Mutations in a minibinder against a DUF5642 domain-containing protein

The target was the DUF5642 domain-containing protein of Nocardia cyriacigeorgica.

Target sequence: MPGYQPVAVPNRSAAYDVPAGWRVAPEGNVGGFGQPPEAVVGTGLATDGVDYCPGSTRTVAFLTGSDTTDPAKAATDTGTKAATIAYTGSRDVKPGAAQPLTSADGSQQGMLVETTGRLDSAKPGCAAQFSVYTYAVPARTGTIVLVLAADTGVPDAVDPATAKRILSSIRPLKR

Starting sequence of the 72-residue minibinder: AAFITFYDRLKEFKEEFSNPEELGFTKEEADKLFKSFLLHAKVAKTEDNPKLNKKFDKAFVIFEKQYKEFKQ

Backbone model:
């Protein structure tokens, strides 16, 4: 895909694309939000805007899993959990309706949820709002869930069309 | 978002346990942080990346030794 780079996720036998300017972590690196038991973690880490606001990353993507077999429930639960953990002190956290989404290569039928929220921020240049996108597709056991957490309303924020393009790029990993 | 990597987590844990009394950590808080490290380390380990698995195993041995010394 022009202007995009692949993110390989071997432990999930998957790959997805992010914009070419994003930072992609080495394969197998673990990252995410929070600490057990309040954590959402995964691999296939990609970031944009590291420290654009002190202590914050503007946009974060990674692939995780869920024991939940229903993709709509997996996307909703993962998205709500990620929003509350990644955005401490958030208000009005609201998952939208789960929407069916076919992956760009047509190989996956999944469910997309956008979870929105607000932050009471007084810091200049930092976001007062966010969107966490979760795209869940069936796996051999449970589901795999691509997470994209985006600060919104700030320069270089990911728009919804770009977020959907990233999420729908999920595909089986070719060797 | 408040995003962190496995290597950043390991670094923070080593710093937090170097001077636990000066930082006000209880044993309960230390246990919680250790369980967080174990979770992150578990997810990092993959069958498809043997070099990363070796780095993880080395770091885990050091980390576990320091944690056991702290708990005593």
């Amino acid at each position: 895909m022009p202007g995009y780079q692949p993110v390989a996720v071997p432990n999930r036998s998957a790959a997805y694309d992010v914009p070419a300017g994003w930072r992609v972590a080495p394969e197998g690196n673990v990252g995410g939000f929070g600490q057990p038991p309040e954590a959402v973690v995964g691999t296939g880490l990609a970031t944009d805007g590291v420290d654009y606001c002190p202590g914050s990353t503007r946009t974060v993507a990674f692939l995780t899993g869920s024991d939940t077999t229903d993709p709509a429930k997996a996307a909703t639960d993962t998205g709500t959990k990620a929003a509350t953990i990644a955005y401490t002190g958030s208000r009005d956290v609201k998952p939208g309706a789960a929407q069916p989404l076919t992956s760009a290569d047509g190989s996956q039928q999944g469910m997309l949820v956008e979870t929105t929220g607000r932050l009471d921020s007084a810091k200049p240049g930092c976001a007062a709002q966010f969107s966490v996108y979760t795209y869940a597709v069936p796996a051999r056991t449970g589901t795999i869930v691509l997470v994209l957490a985006a600060d919104t309303g700030v320069p270089d924020a990911v728009d919804p069309a770009t977020a959907k393009r990233i999420l729908s790029s999920i595909r089986p990993l070719k060797r | 978002a408040a995003f962190i990597t496995f290597y950043d987590r390991l670094k923070e844990f080593k710093e937090e346990f170097s001077n636990p009394e000066e930082l006000g950590f209880t044993k309960e808080e230390a246990d919680k942080l250790f369980k967080s490290f174990l979770l992150h380390a578990k997810v990092a380990k993959t069958e498809d990346n043997p070099k990363l698995n070796k780095k993880f195993d080395k770091a885990f041995v050091i980390f576990e030794k320091q944690y056991k010394e702290f708990k005593q």

All structures were predicted, and every binding outcome was computed from their interfaces rather than measured.

The first variant carried H40W in the binder's second helix. H40 had no assignable contacts, because the starting design could not be placed reliably on the target. The modeled complex suggested that H40W greatly tightened binding. W40 lay against target Q35 and P36, where its broad indole ring probably gave the loop a surface to rest on. This variant became the reference, the best design so far and the basis for further mutations.

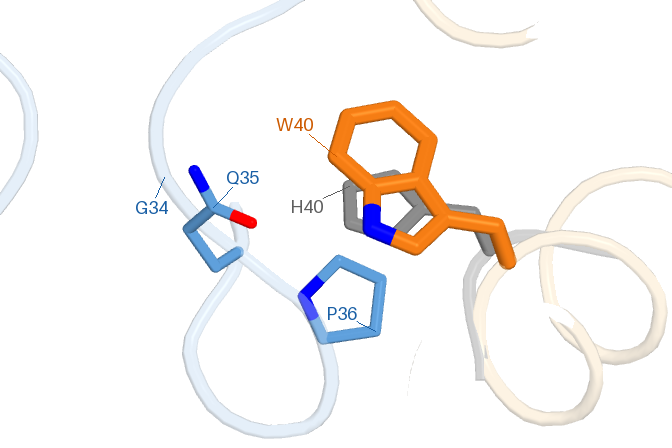
H40W beside target G34, Q35 and P36, with the old binder laid onto the new pose, the old side chain gray, the new one orange and target residues blue. Throughout, dashed lines are the polar contacts of just the one model drawn; the text goes by what most predictions agree on, which may be fewer bonds.

A2Y/Y7N/W40Y altered A2, which shared a backbone hydrogen bond with target A86, Y7, which touched target N29 from the first helix, and the new tryptophan. With these mutations in place, the binder was predicted to fall far below the reference. No reliable pose remained, and the loss could not be assigned to any one mutation.

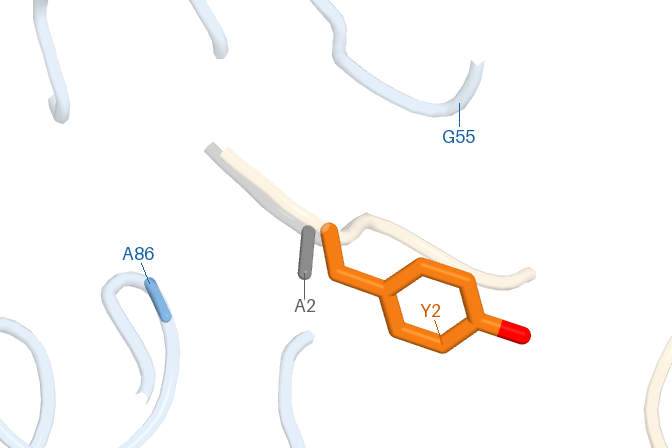
A2Y beside target G55 and A86.

E47F replaced a second-helix glutamate that hydrogen-bonded to target N11, formed a salt bridge with R12 and touched V30 and V41. The binder bearing E47F outperformed the reference in prediction and took its place. F47 covered target V30, V41, G42 and T43, while binder V43 lost contact with target V41. Covering this largely nonpolar patch was apparently worth more than the polar bonds given up.

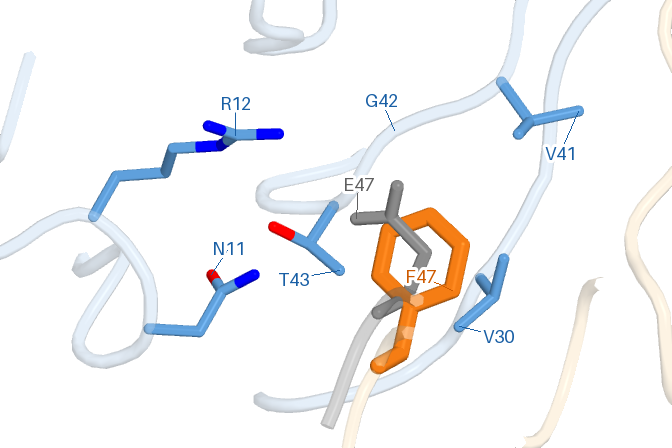
E47F beside target N11, R12, V30, V41, G42 and T43.

F3Y/L39F/F47Y changed that phenylalanine together with L39, which met target P36 from the same helix, and F3, which reached from the N-terminal loop to target G31, G32, F33, L45, T47 and V60. The model suggested looser binding than in the reference. Y3 lost target G31, Y47 lost target G42, and F39 added target P37. All three side chains had grown, but their effects could not be separated here.

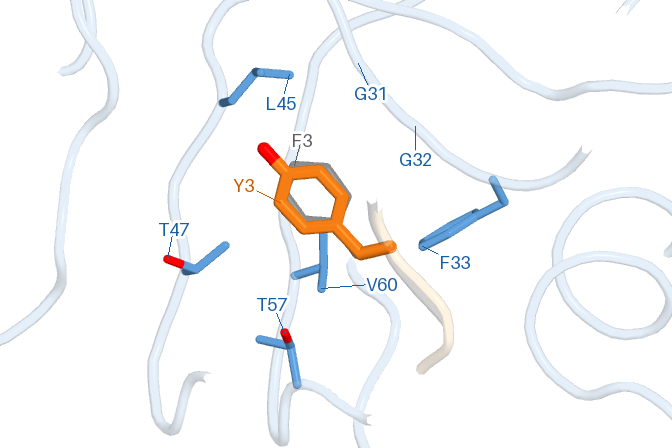
F3Y among target G31, G32, F33, L45, T47 and V60.

L39N put a small amide in place of the leucine against target P36. With L39N in place, the modeled binder appeared to match the reference, which was retained. N39 touched target P36 and P37 and hydrogen-bonded to the P36 backbone, perhaps making up for the lost hydrophobic surface.

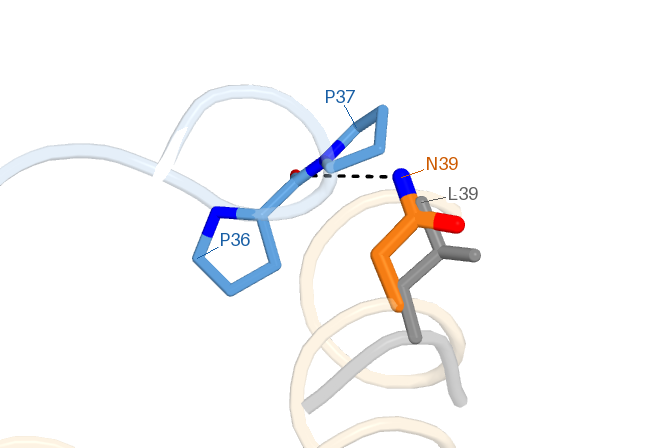
L39N beside target P36 and P37.

T46E changed a second-helix threonine with no persistent target contact. The binder bearing T46E was predicted to perform like the reference, and the mutation was not kept. E46 also found no regular partner, which probably explained the indifference.

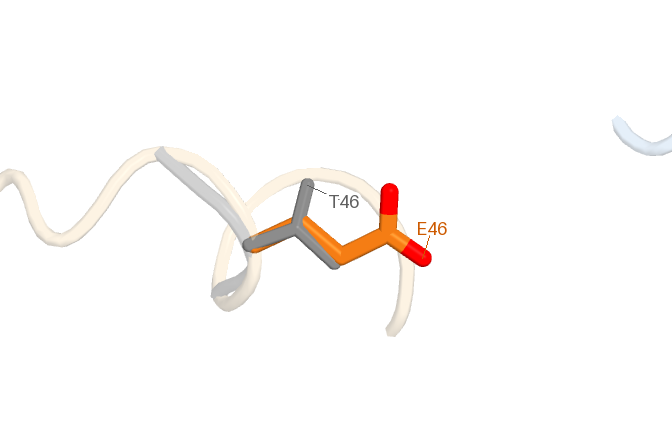
T46E, with no target residue near enough to be drawn.

A1V/F47Y/L52P involved F47 on its nonpolar patch, L52 against target V30, and A1, which touched target F33 and Y87 and bonded through its backbone to S56, T57 and D151. Modeling suggested far looser binding than in the reference. The binder could no longer be placed with confidence. Proline may have disturbed the third helix, or valine crowded the N terminus, but neither was tested alone.

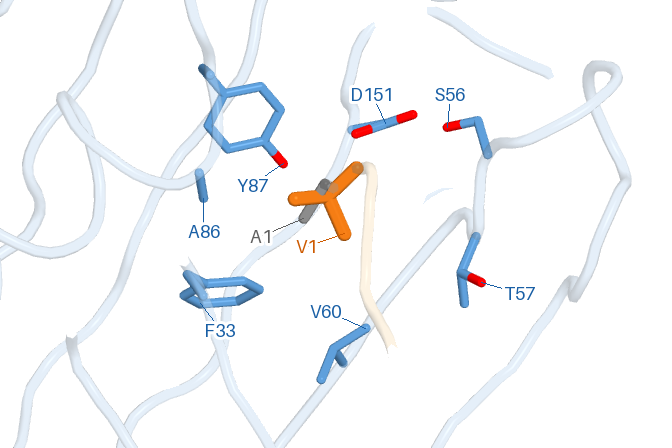
A1V among target F33, S56, T57, Y87 and D151.

L39F, on its own, enlarged the leucine that rested on target P36. With F39 in place, predicted binding fell far short of the reference. The ring reached target P36 through A39. Binder W40 exchanged target Q35 for G34 and A39, and binder V43 lost target P36, suggesting that the ring disturbed how its neighbors met this loop. The contacts did not explain why F3Y/L39F/F47Y had suffered less.

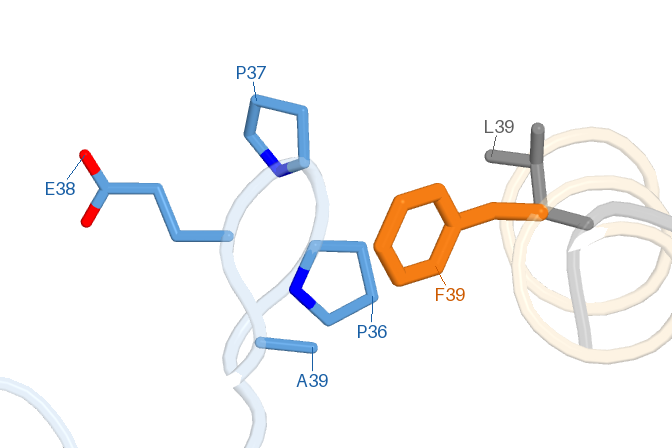
L39F beside target P36, P37, E38 and A39.

A1Q/L39K/N49Q changed the terminal alanine by target F33 and Y87, the leucine on target P36, and a loop asparagine bonded to the backbone of target G28. The binder bearing them underperformed the reference in prediction. Q1 added hydrogen bonds to target Y87 and A149, K39 still touched target P36, and binder T5 gained target N29 and L45. However, the bonds from binder positions 49 and 2 to target G28 and A86 disappeared, possibly outweighing the gains.

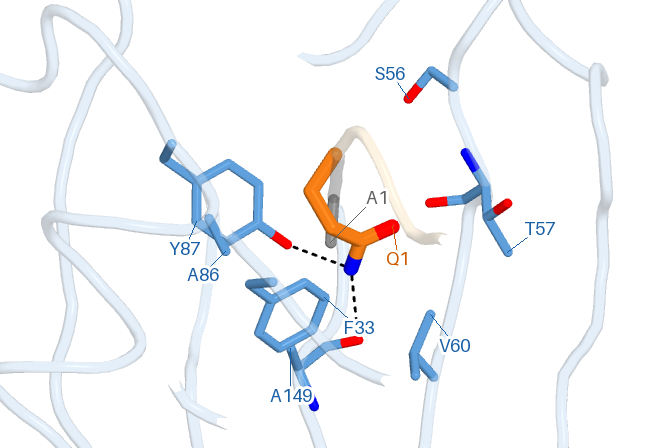
A1Q among target F33, S56, T57, A86, Y87 and A149.

T5E/P20L/L39N combined the earlier replacement of L39 on target P36 with mutations at loop residue T5, which only grazed target V30, G31 and L45, and first-helix P20, which had no lasting contact. The modeled complex suggested tighter binding, and all three mutations entered the reference. E5 formed a salt bridge with target R23, hydrogen-bonded to N29 and touched L45. Binder N39 met target P36 and P37, while L20 remained unengaged. E5 was the likeliest contributor, given that L39N alone had been neutral, but it was not isolated.

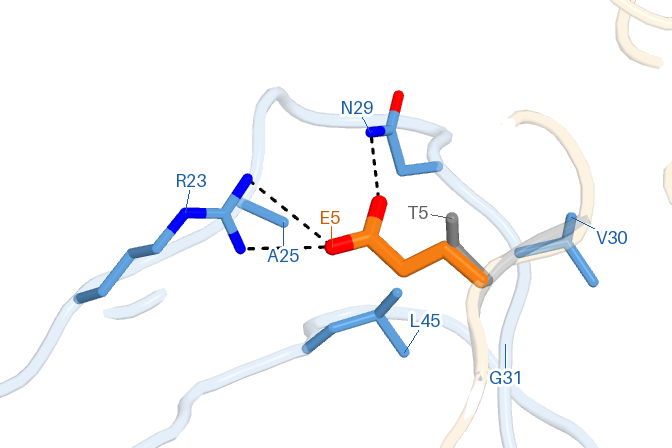
T5E beside target R23, N29, V30, G31 and L45.

A2R/F3A/N39H altered the alanine bonded to target A86, the ring lying among target G31 to F33, L45, T47 and V60, and the asparagine on target P36 and P37. With these in place, the modeled binder appeared weaker than the reference. H39 kept both prolines, but R2 lost the backbone bond and A3 retained only target F33 and V60. Removal of the ring was a plausible, unproven cause.

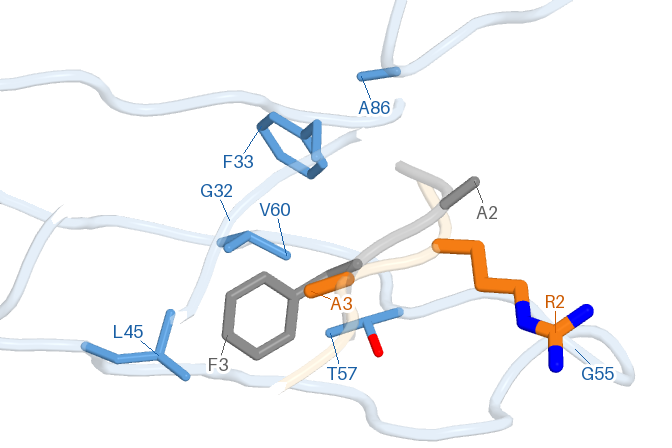
F3A and A2R beside target G32, F33, L45, G55, V60 and A86.

Y7E replaced the first-helix tyrosine that leaned on target N29. The binder bearing Y7E was computed to perform like the reference, which stayed unchanged. E7 made no consistent contact, implying that the tyrosine's packing contributed little.

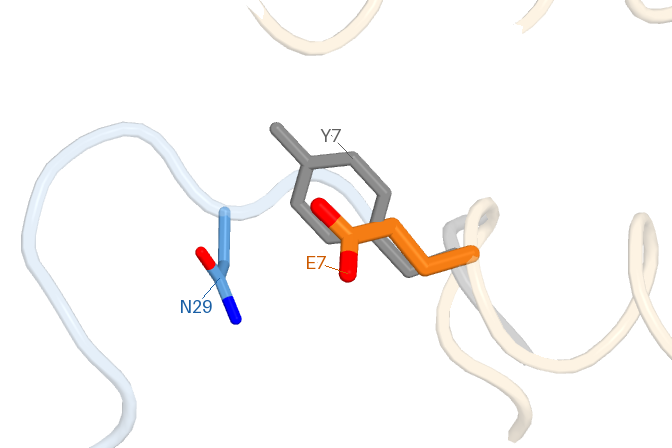
Y7E beside target N29.

F47I exchanged the ring over target V30, V41, G42 and T43 for a branched aliphatic side chain. The model suggested that this loosened binding relative to the reference. I47 reached only target V30, although binder V43 regained target V41. Hydrophobicity apparently did not suffice without the reach to span the patch.

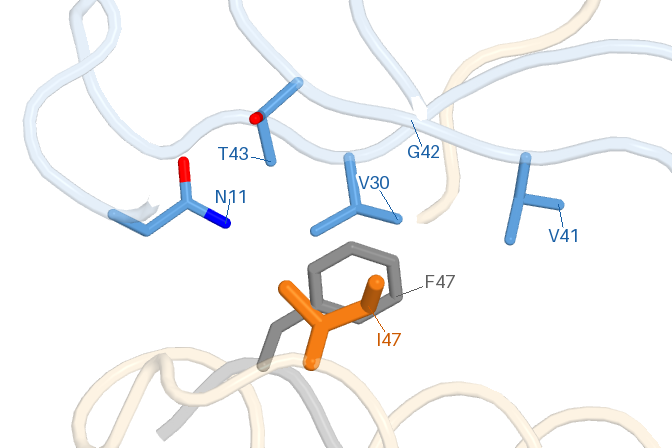
F47I beside target V30, V41, G42 and T43.

A2Y/F3M/E5V changed three N-terminal loop residues, whose target partners included A86, F33 and R23, respectively. With these mutations, the binder was predicted to underperform the reference. Y2 and V5 only brushed the target, and M3 kept just target T47 and V60. The backbone bond, aromatic packing and salt bridge were lost together, so any of them could have mattered.

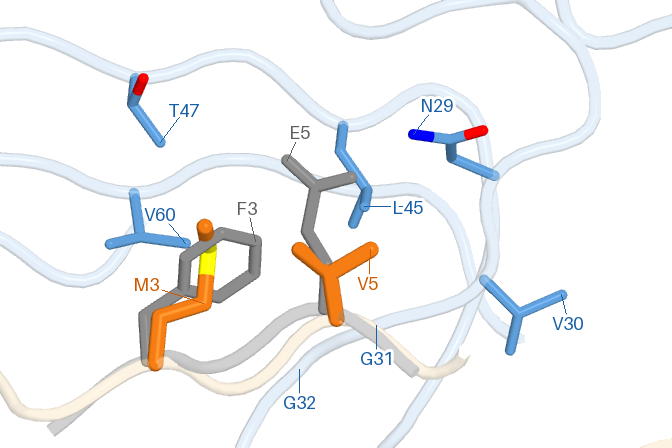
F3M and E5V beside target N29, V30, G31, G32, L45, T47 and V60.

F47Y, alone, added a hydroxyl to the ring on the target patch around V30 and V41. The binder bearing F47Y matched the reference in prediction, and F47 was retained. Y47 touched target V30, V41 and T43 and hydrogen-bonded to the V41 backbone. Either ring seemed to suit the site, so the earlier losses involving F47Y probably arose from the accompanying mutations.

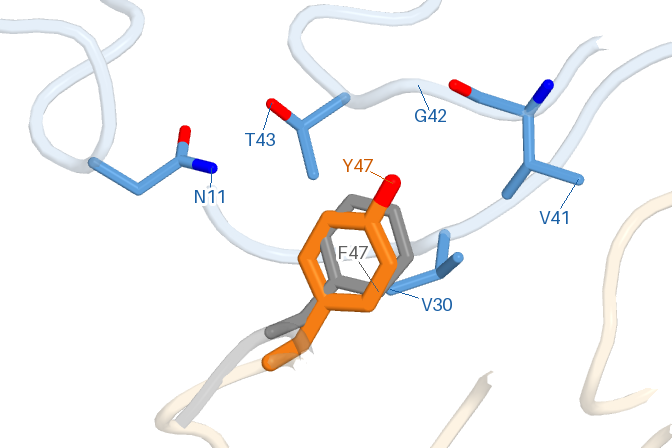
F47Y beside target N11, V30, V41, G42 and T43.

A2E/F47M/L52V changed the alanine bonded to target A86 and two residues that shared target V30. The modeled complex suggested much looser binding than in the reference. E2 added hydrogen bonds to target T88 and V52 kept target V30, but neither M47 nor binder F6 touched target V41, which binder V43 now met. Poorer packing around the two target valines may have been responsible, although no mutation was isolated.

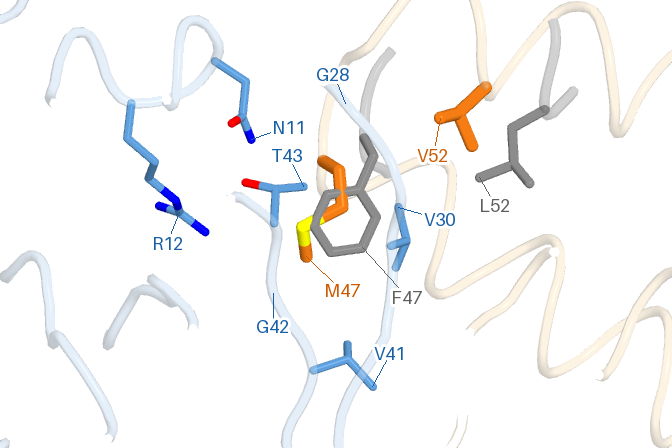
F47M and L52V beside target N11, G28, V30, V41, G42 and T43.

F47A cut the ring spanning target V30, V41, G42 and T43 back to a methyl group. With F47A in place, the binder was predicted to fall far below the reference. A47 scarcely reached target N11 and V30, and binder N39 lost target P37. Alongside the smaller loss with isoleucine and the tolerance of tyrosine, this suggested that the patch favored a broad aromatic face.

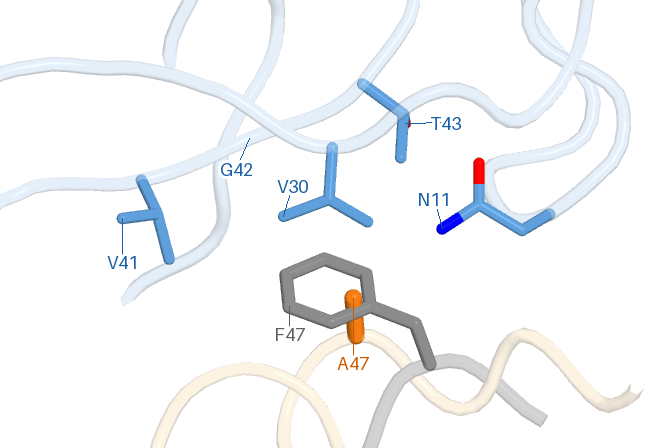
F47A beside target N11, V30, V41, G42 and T43.

A2R placed a long, charged side chain on the residue whose backbone bonded to target A86. The binder bearing A2R was predicted to perform like the reference, and the mutation was not adopted. The bond persisted, consistent with a position that acted mainly through its backbone.

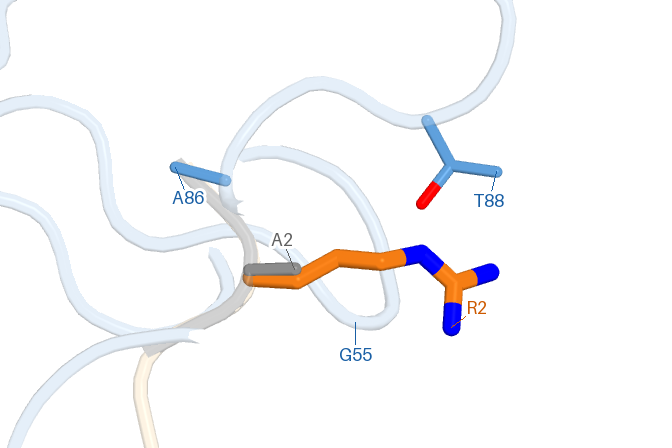
A2R beside target G55, A86 and T88.

The best design overall carried T5E/P20L/L39N/H40W/E47F. It had a confidently modeled interface and was predicted to bind far better than the starting design.

Final sequence: AAFIEFYDRLKEFKEEFSNLEELGFTKEEADKLFKSFLNWAKVAKTFDNPKLNKKFDKAFVIFEKQYKEFKQ

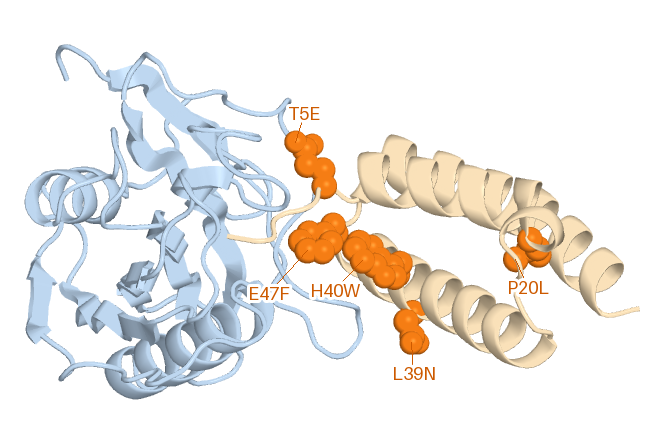
The final complex, with the target pale blue, the binder pale orange and side chains that differ from the start as orange spheres.

The predictions favored a binder with aromatic side chains at three sites. The clearest evidence supported tryptophan at position 40, against target Q35 and P36, and phenylalanine or tyrosine at 47, across target V30, V41 and T43. Phenylalanine at 3, by target F33, L45 and V60, also appeared important, although it was only mutated in combination. Around it, the backbone of binder A1, A2, I4 and F6 hydrogen-bonded to the target. Glutamate at 5 probably helped by pairing with target R23, while binder N49 and L52 met target G28 and V30.

Binder positions 2, 7 and 46 tolerated the charged residues tried singly, and position 39 accepted leucine or asparagine. The predictions disfavored phenylalanine at 39, isoleucine or alanine at 47, and the combinations that replaced A1, F3 or L52. Added contacts or hydrogen bonds did not improve predicted binding when they came at the expense of the aromatic packing or the N-terminal backbone bonds.